The starting design was a 120-residue nanobody that sat against a nitroreductase family deazaflavin-dependent oxidoreductase from Cryobacterium, mainly through its CDR3 loop. All structures and binding effects described here were computed, not measured.

Target sequence: MSFDDRHRQMYSGGRPGRAALRSNRFMGRLAASGLLGWWLIRLDTVNPKSGTPLRLPLVTARVDRRRYVVSMLGQGARWVRNVRAADGRVSIRAGMSRAVQLTEVDVGRRPAIIKNYLQRAPGARPHIPVDKDAPVAEFAAIAADYPVFEIGRVR

Starting nanobody sequence: QLQLVESGGGLVQAGGSMRLSCAASGTGDIGPMGWHRQAPGKQRELVARIGPGSTDYDDSVKGRFTISRDNTKNTVYLQMNSLKVEDTAVYYCAATVSLGPVLFLRVEYWGQGTQVTVSS

Backbone model:
Amino acid sequence: MSFDDRHRQMYSGGRPGRAALRSNRFMGRLAASGLLGWWLIRLDTVNPKSGTPLRLPLVTARVDRRRYVVSMLGQGARWVRNVRAADGRVSIRAGMSRAVQLTEVDVGRRPAIIKNYLQRAPGARPHIPVDKDAPVAEFAAIAADYPVFEIGRVR
Amino acid sequence: QLQLVESGGGLVQAGGSMRLSCAASGTGDIGPMGWHRQAPGKQRELVARIGPGSTDYDDSVKGRFTISRDNTKNTVYLQMNSLKVEDTAVYYCAATVSLGPVLFLRVEYWGQGTQVTVSS
């Protein structure tokens, strides 16, 4: 049993606690407020078929003065599908809302970004199977499974 | 609320094969899924786990069991080959639901379990 499995068992209580669910919604509001700058942002996407909005808090990675978002749930995450369907044109709220261009990052560039992300996003550590303190090279084996997008300006 | 529905258990002769399935339905952002087992008189132990970028197996089942996942159906499978009497246990499906990127806290959902009995 890995250390990760012990942590999962220690924190697992079956159904989500109401306090935990309220805390996640609070994090979305905190992200939108801008009080945490660009560390925690709210990403606003739209389901391409239904038009239903999907808004969620994301922690950003920062490498070489560029900012990124990482899918800790991999290729099948709903927001990733929404972003790809919109050709990367979505909105981010961190105080003010702004339109951004999310550009998918080449697999070879992902290892350093994912490692930086894990330093900043404790909630992602159970979902990405490389230790946050592992050498960057160890992230190469999993990089293709975790989409990374660079946050850029529209136009 | 996430629900996990297991199927495929039963009685099998040693050396045989069996395939377990677990379908997840309901709300939540599902992360890793996997199988645990609890043999009589033993603690529940991880058998296999699958996430977006990894599979992980207990040493006792490596080479004999294969975990796979259909992400479009949120369904996980355990193909069990070369079964031994020691594999007799209740097998539980588990799924981790993410509570976001900030808190080092997650919720794990469990199925009711399915009995696998390996006769010699």

Numbering is sequential along each chain, with no antibody scheme. In CDR3, P101 lay on target P57, L58 and V59, V102 lay on target M27, W39 and L40, and both formed backbone hydrogen bonds with target G123. Binder D29, P52 and S98 gathered around target L73, and D29 also formed a salt bridge with target R78. Each mutant carried swaps in the nanobody and was built from, and compared with, the best design so far.

The first mutant combined G53N and Y109F. In CDR2, G53 had grazed target I142, D145 and Y146, while Y109 in CDR3 had rested on target P16. Predicted affinity fell sharply. No reliable pose emerged, and the two effects could not be separated.

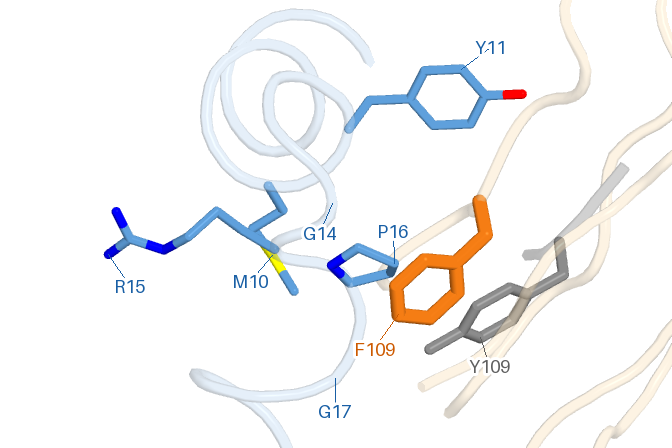
Y109F is shown near target R15 and P16, with the old side chain gray, the new one orange and target residues blue. Dashes in these pictures mark polar contacts in a single prediction; the text goes by what most predictions agree on, which may be fewer bonds.

G31S and S54Q changed a CDR1 glycine at the edge of target L73 and H127 and a CDR2 serine lying against target P129. The pair was computed to be unfavorable. Its placement was too uncertain to suggest a cause.

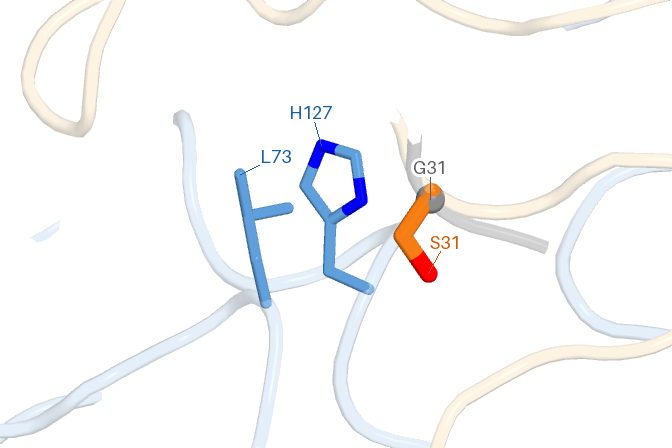
G31S is shown with target L73 and H127.

S98G removed a CDR3 side chain that leaned on target L73. The swap was predicted to destabilize the complex. There was no dependable pose, but glycine may have cost that contact or loosened the loop.

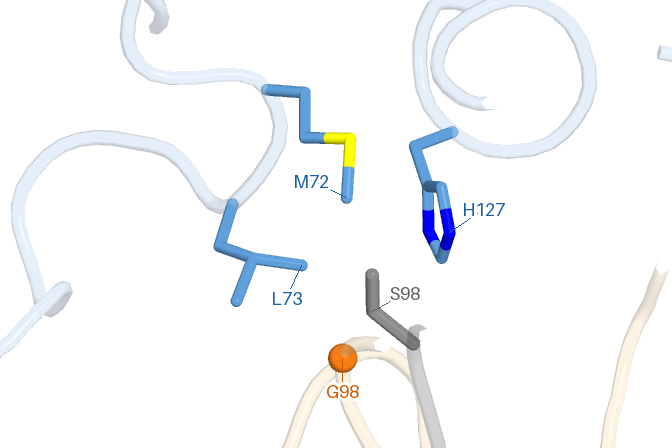
S98G is shown beside target M72, L73 and H127.

R106Y and E108D altered CDR3, where R106 had met target P126 and E108 had made a backbone hydrogen bond to target S12. This mutant was computed to be strongly unfavorable. It could not be placed reliably, and either swap might have been responsible.

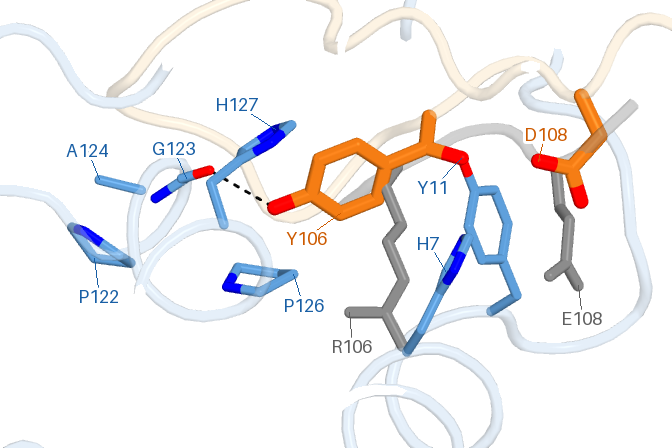
R106Y and E108D are shown near target H7, Y11, P126 and H127.

R49K exchanged one positive side chain for another at a CDR2 position without a persistent target contact. Predicted affinity was essentially unchanged, and arginine stayed. The lysine likewise found no lasting partner, although binder V107 gained contact with target Y11.

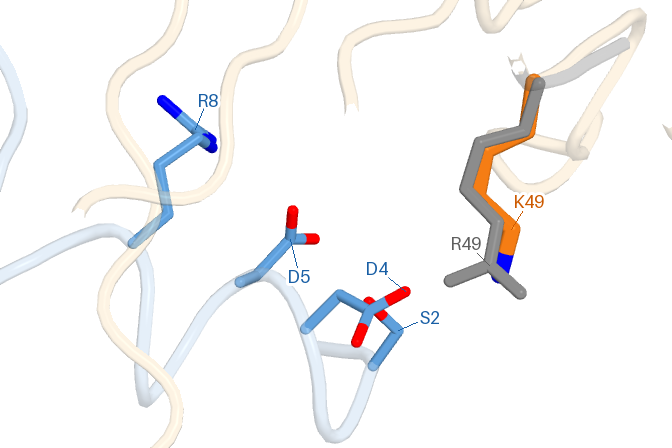
R49K is shown with target S2, D4, D5 and R8.

P32R replaced a CDR1 proline that only brushed target P126 and H127. Predicted affinity rose, and this became the best design so far. R32 formed a hydrogen bond to the backbone of target P126. Arginine offers reach and hydrogen-bond donors that proline lacks, which may have helped.

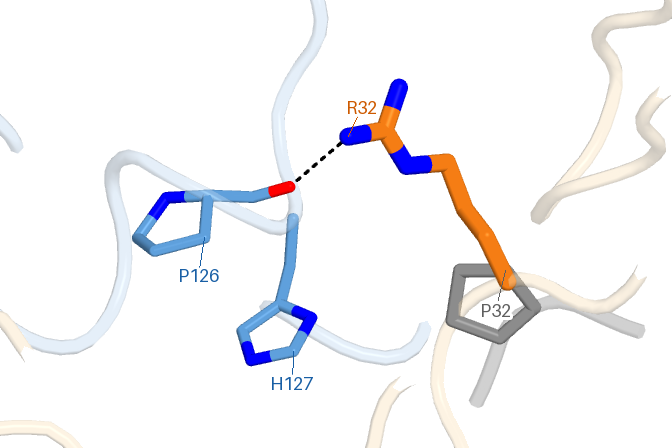
P32R is shown beside target P126 and H127.

G53K was then paired with R106Y. G53 had been in light contact with target D145, and R106 with target H7, Y11 and P126. Together the swaps were predicted to destabilize the complex greatly, and no trustworthy pose resulted. R106Y had now appeared in two large losses, though never alone.

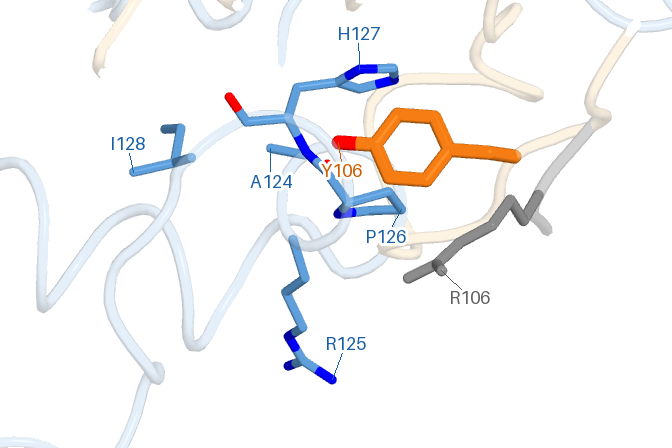
R106Y, laid onto the earlier design's pose, is shown near target R125, P126 and H127.

G100N added a side chain where CDR3 skimmed target N24, M72 and G123. Predicted affinity fell. N100 touched target M27, and both it and binder L99 made backbone hydrogen bonds to target N24. Binder N71 also reached target G76, but binder F104 left target P122. The loop may have needed glycine's backbone freedom more than these added contacts.

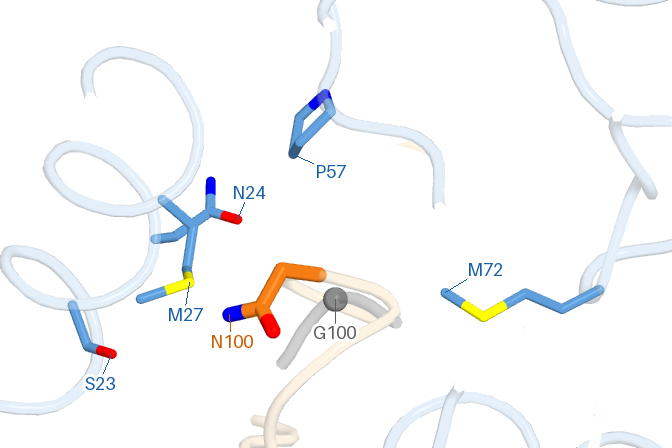
G100N is shown among target N24, M27, P57 and M72.

L99T and F104P came together in CDR3, where L99 had rested on target A20 and F104 on target P122, R125 and P126. The pair was predicted to stabilize the complex, and both were carried forward. T99 still met target A20, P104 kept only target P122, and binder E108 gained a backbone hydrogen bond with target G13. Proline may have stiffened the loop in a useful shape, but neither swap was tested alone.

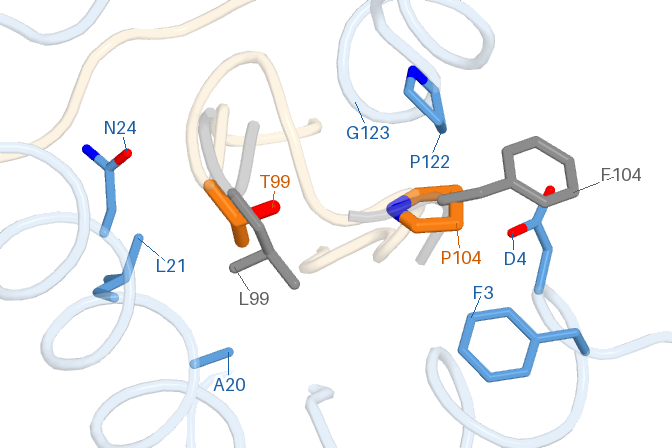
F104P and L99T are shown with target A20, L21, P122 and G123.

V102M and E108L replaced the valine lying on target M27, W39 and L40 and the glutamate whose backbone bonded to target G13. The combination was computed to be unfavorable. M102 lost target W39 and the hydrogen bond with target G123, and binder D29 slipped off target L73. L108 added contact with target M10 and a backbone bond with target Y11, while binder P104 and R106 gained packing. A poorer fit of the longer methionine may have outweighed these gains, although its share was unknown.

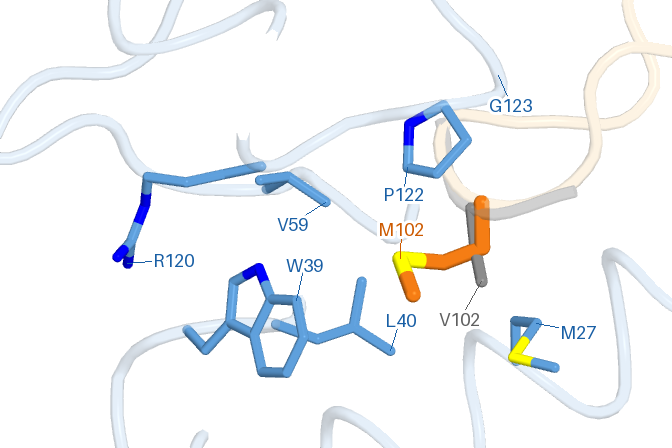
V102M is shown with target M27, W39, L40 and G123.

I30A shortened a CDR1 residue that scarcely reached target L73. It was computed to be neutral and was not kept. A30 had no lasting contact, binder P52 left target L73, and binder R32 lost its bond to target P126. That bond alone therefore seemed unlikely to explain the benefit of P32R.

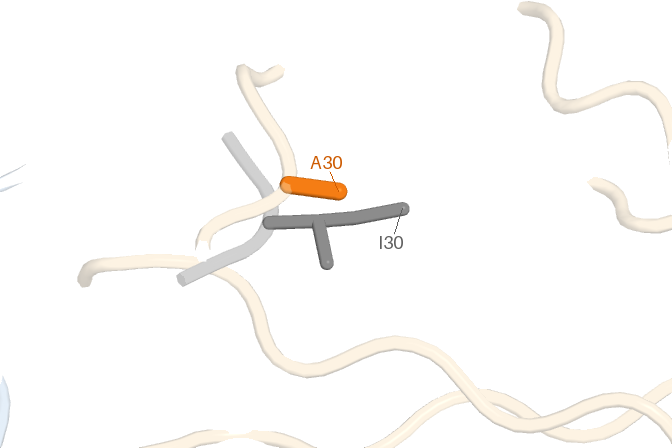
I30A is shown with no target residue close enough to draw.

R106T replaced an arginine that loosely bordered target D4, H7, R8, Y11 and P126. The swap was computed to be favorable and joined the best design so far. T106 formed backbone hydrogen bonds with target Y11 and G13, made a further bond to the Y11 backbone, and lay against target P126. Binder R32 and R49 gained salt bridges to target D4, although R49 also neared the like-charged target R8 and binder E108 lost its bond with target G13. The small, polar threonine probably let the two backbones settle closer together.

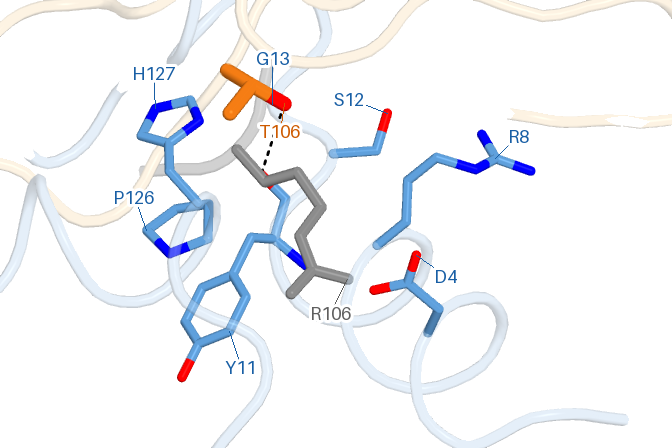
R106T is shown near target D4, Y11, G13 and P126.

L103N and L105I changed two CDR3 leucines, the first against target A20 and the second against target G13, P16 and G17. Predicted affinity held about level, and the leucines stayed. Both new residues made only glancing contacts, and binder R49 lost its salt bridge to target D4, suggesting that these interactions were dispensable.

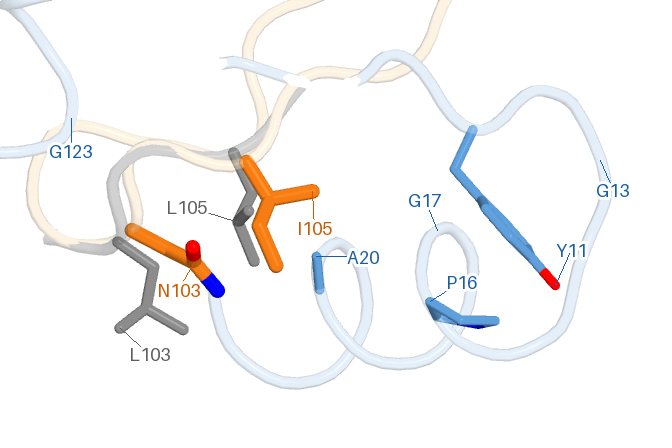
L105I and L103N are shown with target G13, P16, G17 and A20.

G100A put a methyl group on the glycine next to target N24, M72 and G123. A large fall in predicted affinity followed. A100 made a backbone hydrogen bond to target N24, and binder P104 reached target P126. However, both salt bridges to target D4 disappeared, as did the bond between the backbones of binder T106 and target Y11. Since asparagine had also been unfavorable, the loop probably depended on a conformation or close approach best suited to glycine.

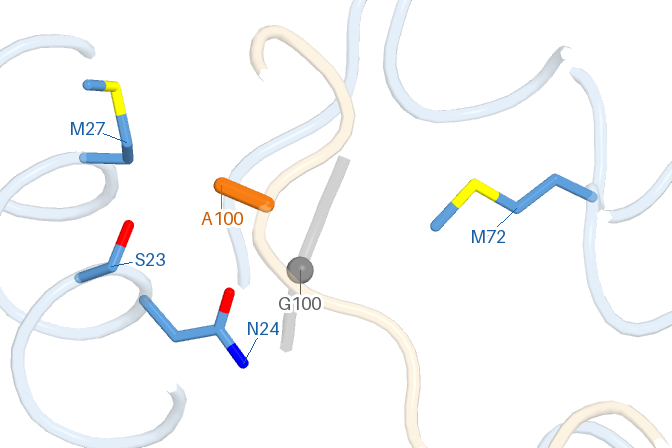
G100A is shown beside target S23, N24, M27 and M72.

P52K replaced the CDR2 proline nestled against target L73, G74 and Y146. It was predicted to destabilize the complex severely. K52 retained only target Y146, suggesting that a flexible, charged chain could not cover this patch as the compact ring had.

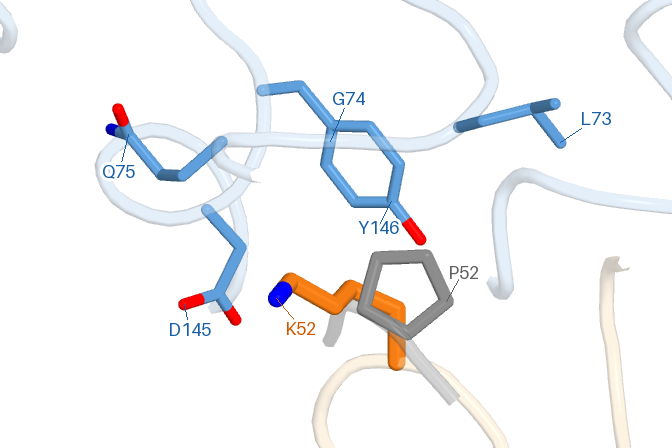
P52K is shown with target L73, G74, D145 and Y146.

G53M enlarged the glycine at the fringe of target I142, D145 and Y146. Predicted affinity fell. M53 pressed against those residues and target P129, but binder P52 lost target G74. Bulk here may have disturbed the CDR2 turn, a reading consistent with the mutants carrying G53N and G53K.

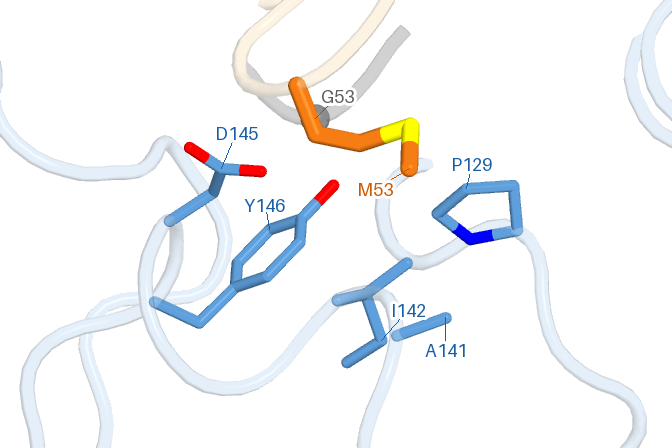
G53M is shown among target P129, I142, D145 and Y146.

The best design overall carried P32R, L99T, F104P and R106T. Its predicted affinity was far above that of the start, and its interface was modelled with confidence.

Final nanobody sequence: QLQLVESGGGLVQAGGSMRLSCAASGTGDIGRMGWHRQAPGKQRELVARIGPGSTDYDDSVKGRFTISRDNTKNTVYLQMNSLKVEDTAVYYCAATVSTGPVLPLTVEYWGQGTQVTVSS

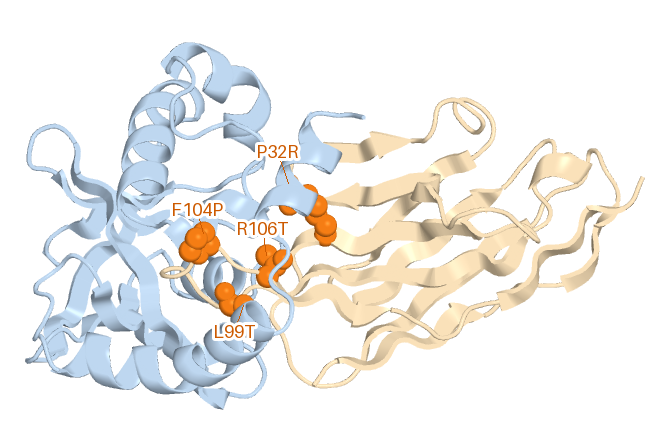
The whole final complex is shown with the target pale blue, the binder pale orange and the side chains that differ from the start as orange spheres.

Against this target, the predictions favored a CDR3 with compact nonpolar residues, P101 and V102, on the hydrophobic surface around target W39, L40 and P57 to V59. They favored a small hydrogen-bonding threonine at binder position 106, beside the backbone of target Y11 and G13, and binder T99 and P104 as a pair. Target L73 was best served by keeping binder P52 and S98, with D29 nearby pairing with target R78. Arginine was preferred to proline at binder position 32, within reach of target D4 and the P126 backbone. Binder positions 30, 49, 103 and 105 tolerated the swaps tried. The predictions argued against replacing binder G53 or G100, putting lysine at 52 or glycine at 98, and, less certainly, tyrosine at 106. At both of those glycines, added contacts came with lower predicted affinity.